# A nanobody against the energy transducer TonB

TonB relays energy from the bacterial inner membrane to transporters in the outer membrane, and the target here comes from Gemmatimonas sp. The site combines a long loop near the start of the chain, one helical residue, and a late strand with the loop that follows it. The binder is a nanobody, numbered sequentially rather than by an antibody scheme.

Target sequence: MPDERPQMLNDDLPFRYPVAMYQRKVQGNVILRLFVDADGRVVPDSIRIAEPSGHAALDSAALAGASQLRFRPARLRGTPMAVVLRYPVHFRHPQGAPLPADSL

Starting nanobody: DVQLQASGGGSVQAGGSLRLSCVASQNISIFRILGWYRQVPGSQRERVALIKDGVTVYAGSVEGRFTISRDNAKNSIYLQMNNLKPEDSAVYYCRASEFFEYWGQGTQVTVSS

Every structure and binding outcome here is computed, not measured.

At the outset, binder R47, K52 and R95 form salt bridges with the target's acidic pair, D11 and D12, while binder F99 lies against target residues 15–17 and 89–91. Each variant is compared with the parent, the leading design at that point.

## V57D

Binder V57, in CDR2, has no lasting contact with the target. Introducing V57D greatly raises the predicted affinity. The new aspartate sits near target D11, where like charges would ordinarily repel, so the contacts do not explain the gain. This variant becomes the parent.

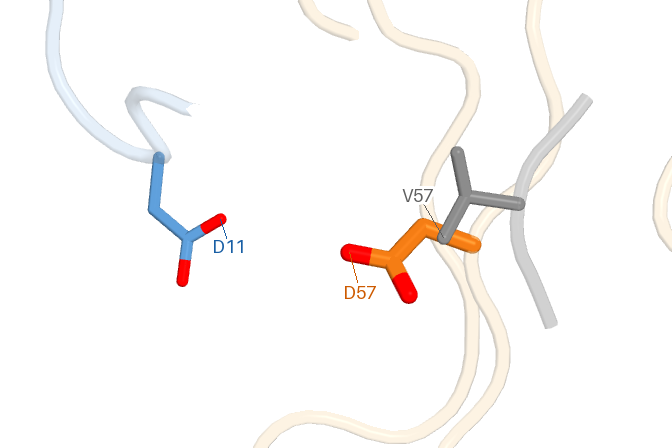
V57D near target D11, with the old side chain in gray, the new one in orange and target residues in blue. Only one of the repeated predictions is pictured each time, with dashes for its possible hydrogen bonds; some don't hold up in repeat predictions, and the text doesn't count them.

## F100G

Binder F100, in CDR3, rests against target Y17 and Y22. For the F100G variant, the predicted strength of binding shrinks sharply, and no reliable pose emerges. Glycine removes the ring and loosens the backbone, either of which could unsettle the loop. The parent keeps F100.

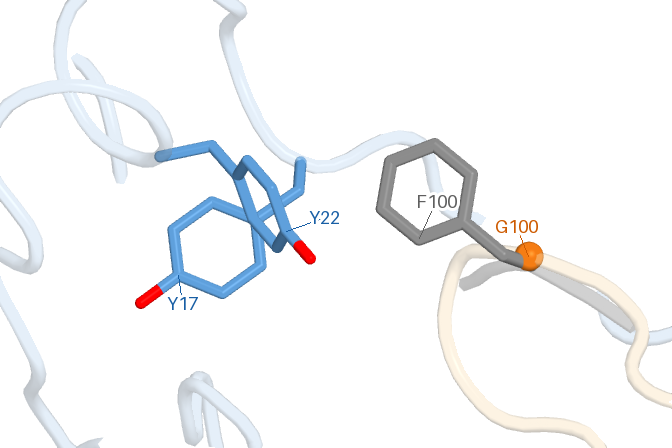
F100G laid onto the parent's pose, with target Y17 and Y22.

## L50N

In CDR2, binder L50 lies against target D11. The L50N edit impairs modelled binding and is set aside. Asparagine makes no persistent contact, binder D57 no longer sits close to D11, and binder F100 loses target Y17. The leucine may help seat this parent against the acidic loop.

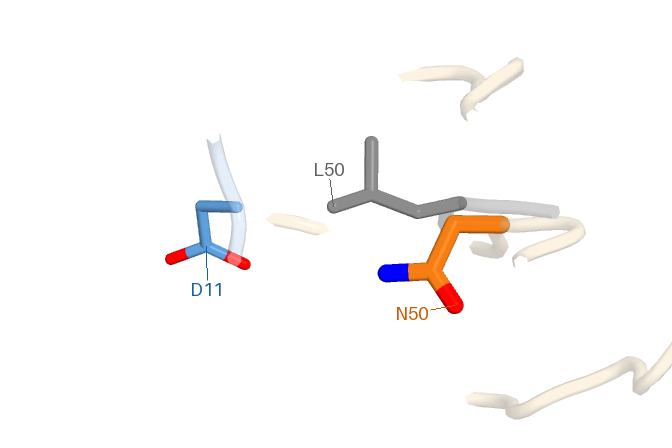
L50N beside target D11.

## R95Y

Binder R95, in CDR3, forms a salt bridge with target D12 and a hydrogen bond to the backbone of D11. Introducing R95Y lowers the predicted affinity steeply, leaving the binder's placement uncertain. Tyrosine can donate a hydrogen bond but has no positive charge, which is probably what this acidic spot requires. R95 stays.

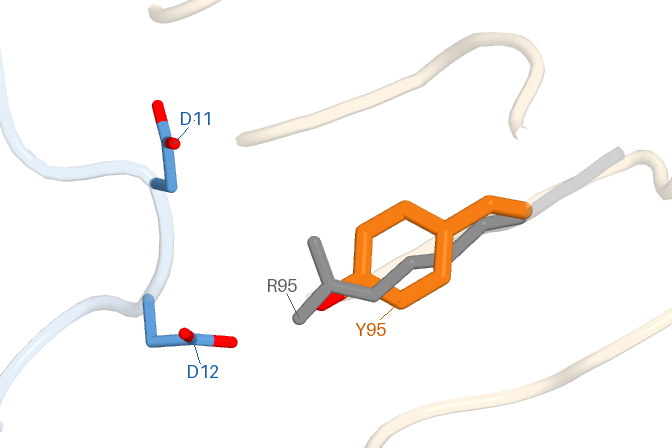
R95Y superimposed on the parent's pose, with target D11 and D12.

## D53Y

Binder D53, in CDR2, hydrogen-bonds to target Y87. With D53Y, the expected strength of binding falls a long way, and the complex cannot be modelled with confidence. A bulky ring may be unable to reproduce the short carboxylate's bond to the tyrosine hydroxyl. The edit is dropped.

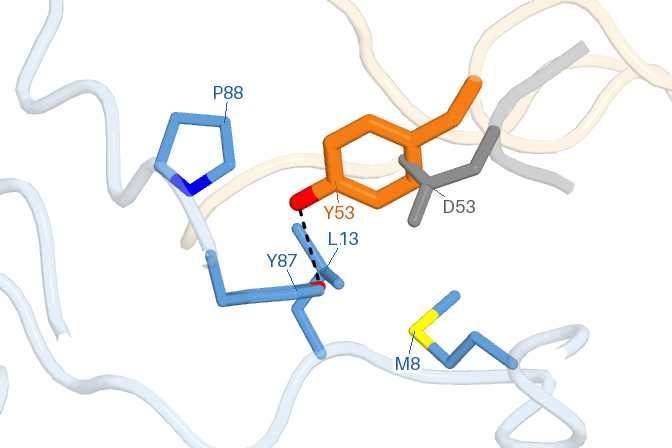
D53Y with target M8, L13, Y87 and P88.

## I33V

Binder I33, in CDR1, nestles against target M8, D11 and L13. The I33V edit weakens predicted binding. Valine, one carbon smaller, only grazes target M8, N10, D11 and L13, which suggests that isoleucine's extra reach is needed to fill this space. The parent is unchanged.

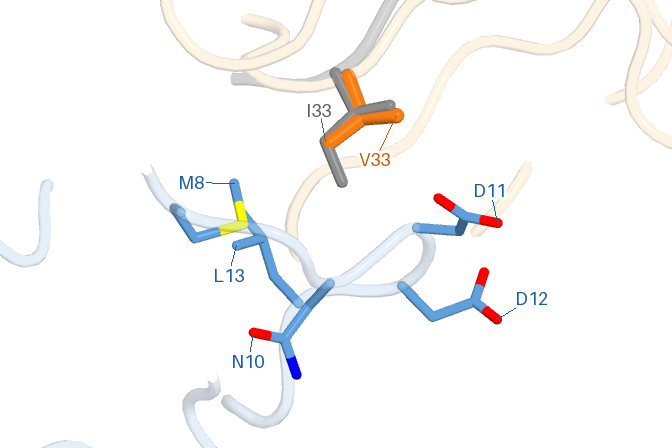
I33V among target M8, N10, D11, D12 and L13.

## S29F

Binder S29, also in CDR1, makes no consistent contact with the target. Introducing S29F cuts the predicted affinity heavily, and no dependable pose is found. The contacts offer no explanation, but a position free of them evidently need not welcome a large hydrophobic group. Serine is retained.

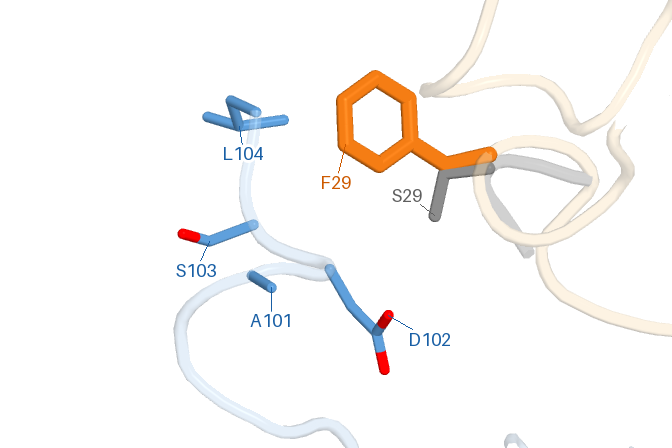
S29F laid onto the parent's pose, with target A101, D102, S103 and L104.

## Q26L + L50I + F100L

Binder Q26, in CDR1, touches target P94, while binder L50 meets target D11 and binder F100 meets target Y17 and Y22. For Q26L + L50I + F100L, the computed strength of binding drops markedly, with no trustworthy placement. Losing the ring at 100 would fit the glycine result, but three existing contacts are altered at once and none can be singled out. All three edits are discarded.

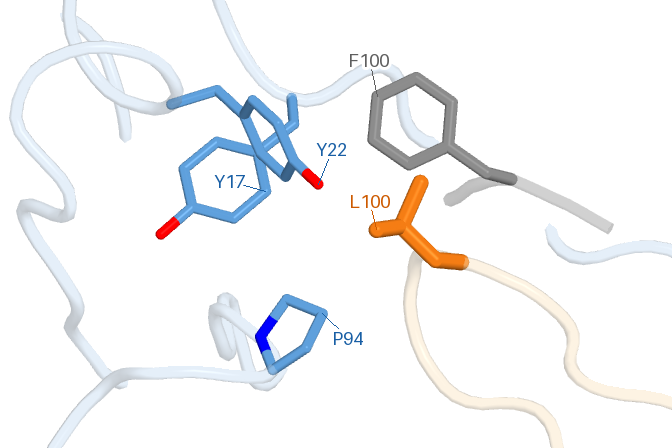
F100L with target Y17, Y22 and P94.

## I33M

The parent's I33 sits against target M8, D11 and L13. The I33M edit severely impairs predicted binding and is not kept. Methionine still reaches D11 and L13 but misses M8. Elsewhere, binder L50 loses target D11 and binder F100 loses target Y17. Taken with valine, this suggests that the site needs isoleucine's particular size and branched shape, beyond mere hydrophobicity.

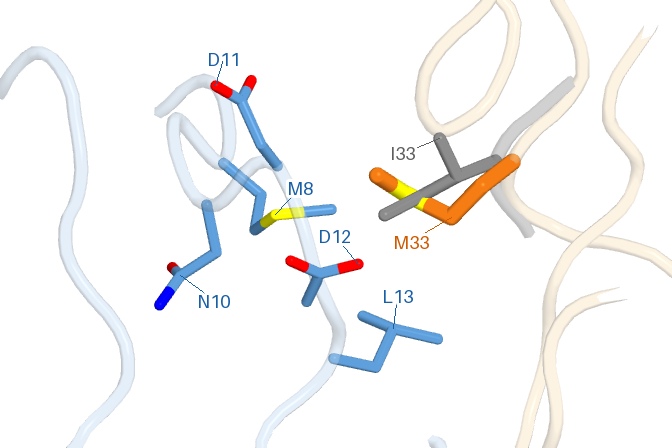
I33M among target M8, N10, D11, D12 and L13.

## R95L

Binder R95 engages both the side chain of target D12 and the backbone of D11. Introducing R95L greatly lowers the expected affinity, and the pose becomes uncertain. Leucine can supply neither interaction. Aromatic and aliphatic replacements fare alike, pointing to a need for arginine's charge and reach, so R95 remains.

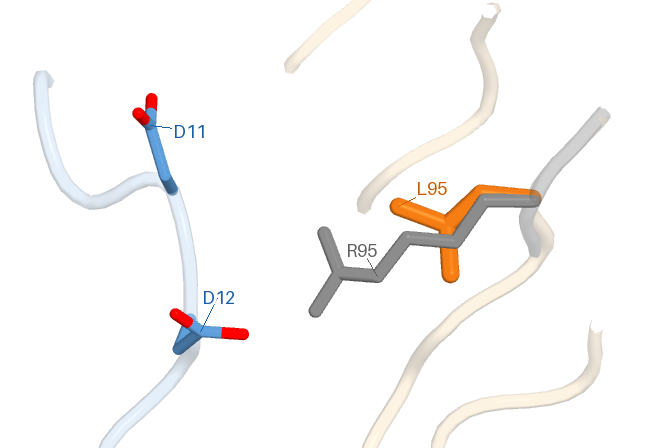
R95L superimposed on the parent's pose, with target D11 and D12.

## L50N + V55I + E98N

Binder L50 contacts target D11, V55 in CDR2 brushes target Q7, and E98 in CDR3 brushes target L13 and H90. For L50N + V55I + E98N, the predicted strength of binding grows, and this variant becomes the parent.

N50 has no lasting contact, I55 now settles against Q7, and N98 lightly touches target L13, H90 and R92. Binder S97 gains a hydrogen bond to target D12, and binder D57 is no longer close to target D11. Binder F99 and F100 lose target R16 and Y17, respectively. Since L50N alone was unfavorable, the other edits plausibly outweigh it or change its effect. Better packing at 55 and one less negative charge facing an acidic loop are both candidates, but neither is isolated.

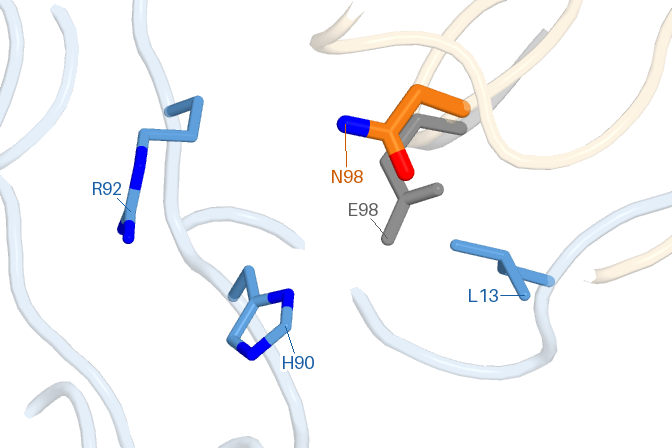
E98N with target L13, H90 and R92.

## Q26H + I30N + I33Y

In the new parent's CDR1, Q26 touches target P94, I30 lies along target R92 and P94, and I33 contacts target M8, D11, D12 and L13. The Q26H + I30N + I33Y combination badly impairs modelled binding and yields no credible pose. Tyrosine may crowd position 33, and asparagine gives up hydrophobic surface at 30, but their effects cannot be separated from each other or from Q26H. The set is dropped.

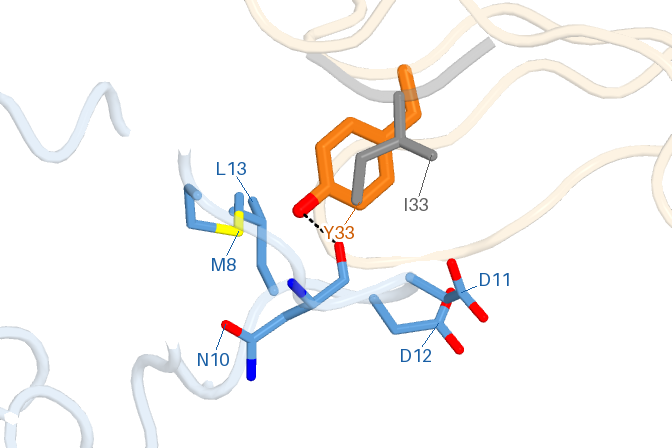
I33Y among target M8, N10, D11, D12 and L13.

## K52Y + D53G + F99W

Binder K52, in CDR2, forms a salt bridge with target D11, lies against L9 and hydrogen-bonds to the backbone of L9 and N10. Binder D53 now only skims target M8 and Y87, while binder F99 contacts target F15, Y17, V89, H90 and F91. Introducing K52Y + D53G + F99W sharply lowers the predicted affinity, with no well-defined complex. The lost lysine charge, a looser backbone and a larger ring could each contribute. None is carried forward.

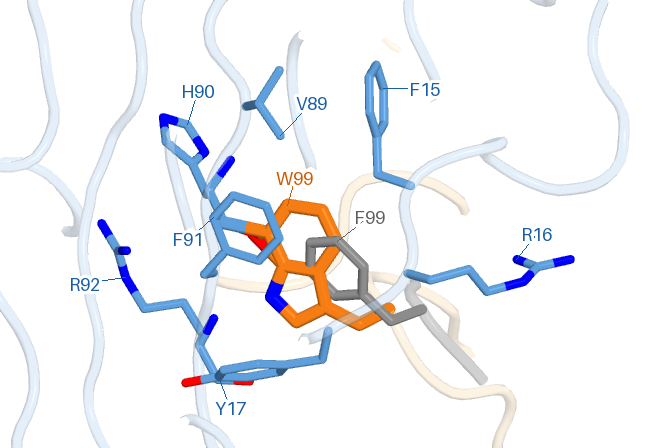
F99W with target F15, R16, Y17, V89, H90, F91 and R92.

## F100W

In this parent, binder F100 touches target Y22. For the F100W variant, the computed strength of binding shrinks considerably. Tryptophan reaches both Y17 and Y22, and binder F99 regains target R16. However, F99 loses target V89, binder K52 loses its packing against target L9, and the bond from binder S97 to target D12 disappears. The larger ring seems to gain local contact by shifting its neighbors, so phenylalanine stays.

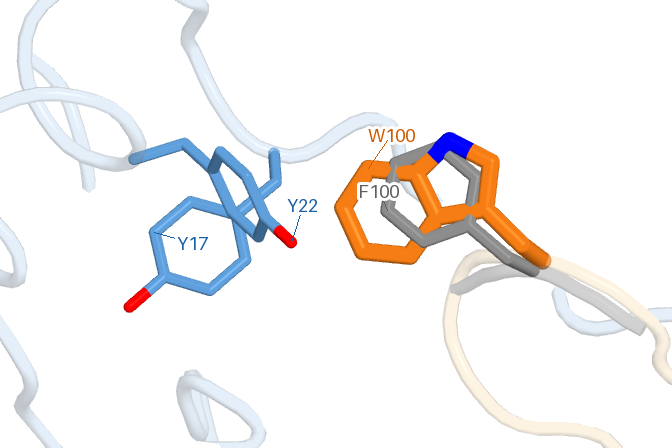
F100W with target Y17 and Y22.

## I55G

Binder I55 leans against target Q7. The I55G edit strongly impairs predicted binding. Glycine makes no sustained contact, although the backbone of binder G54 now hydrogen-bonds to Q7 and binder F99 picks up target R16. Binder I30 loses target P94, binder I33 loses target L13, and binder S97 loses its bond to target D12. A branched side chain here probably steadies the wider interface, and I55 is kept.

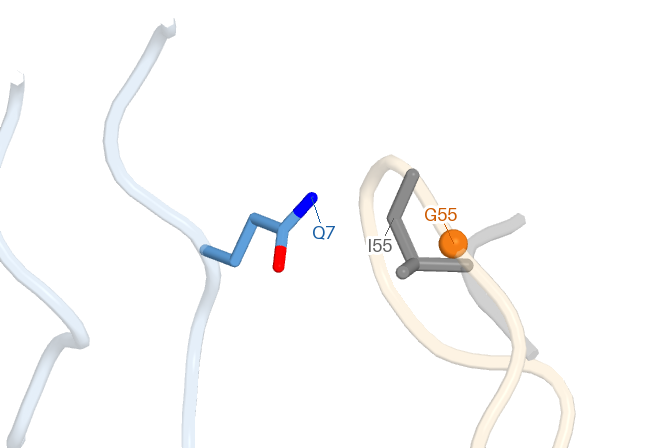
I55G beside target Q7.

## E101P

Binder E101, in CDR3, holds a negative charge close to target D12. Introducing E101P raises the predicted affinity, and the edit is adopted. Proline only brushes D12. Binder N98 gains a backbone-to-backbone hydrogen bond with target L13, and binder F99 now contacts L13 too, while F99 loses target H90 and F100 loses target Y22. Relief of charge repulsion is a likely cause, and proline may also stiffen the loop in a useful shape.

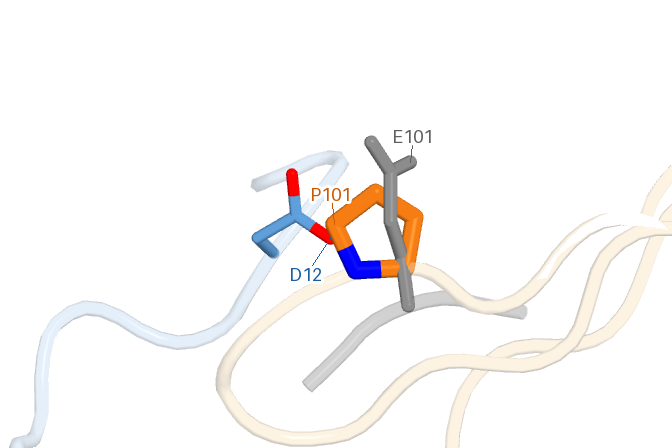
E101P beside target D12.

## The resulting design

The best design overall carries L50N + V55I + V57D + E98N + E101P. It is predicted to bind far better than the starting nanobody, and its interface is modelled with confidence.

Final nanobody: DVQLQASGGGSVQAGGSLRLSCVASQNISIFRILGWYRQVPGSQRERVANIKDGITDYAGSVEGRFTISRDNAKNSIYLQMNNLKPEDSAVYYCRASNFFPYWGQGTQVTVSS

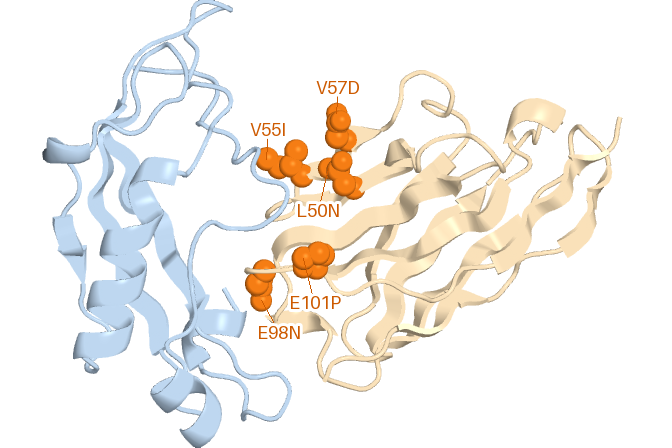
The whole final complex, with the target in pale blue, the binder in pale orange and side chains that differ from the start as orange spheres.

## What this target wants from a binder

The predictions favor positive, hydrogen-bonding side chains facing target D11 and D12. Binder R95 has the clearest support, while K52 forms a similar salt bridge but was changed only alongside other edits. Uncharged residues are favored at binder 101 and, less certainly, 98, with S97 bonding to target D12 and N98 to the backbone of target L13. Binder D57 is an unexplained exception to the preference against nearby acids.

Around these polar contacts, the models favor closely fitted hydrophobic groups: isoleucine at binder 33 against target M8 and L13, a branched side chain at 55 against target Q7, and F99 against target L13, F15, Y17 and F91. Phenylalanine at 100 outperforms both glycine and tryptophan, although it has no steady target contact in the final model. Binder R32 and D53 hydrogen-bond to target Y87, and binder V2, Q26 and I30 cover target P94.

The predictions argue against removing the charge at binder 95, reshaping 33, stripping the side chain from 55 or 100, and putting bulky rings at 29 or 53. They also favor judging each edit in context, since an added local contact can come at the expense of several others.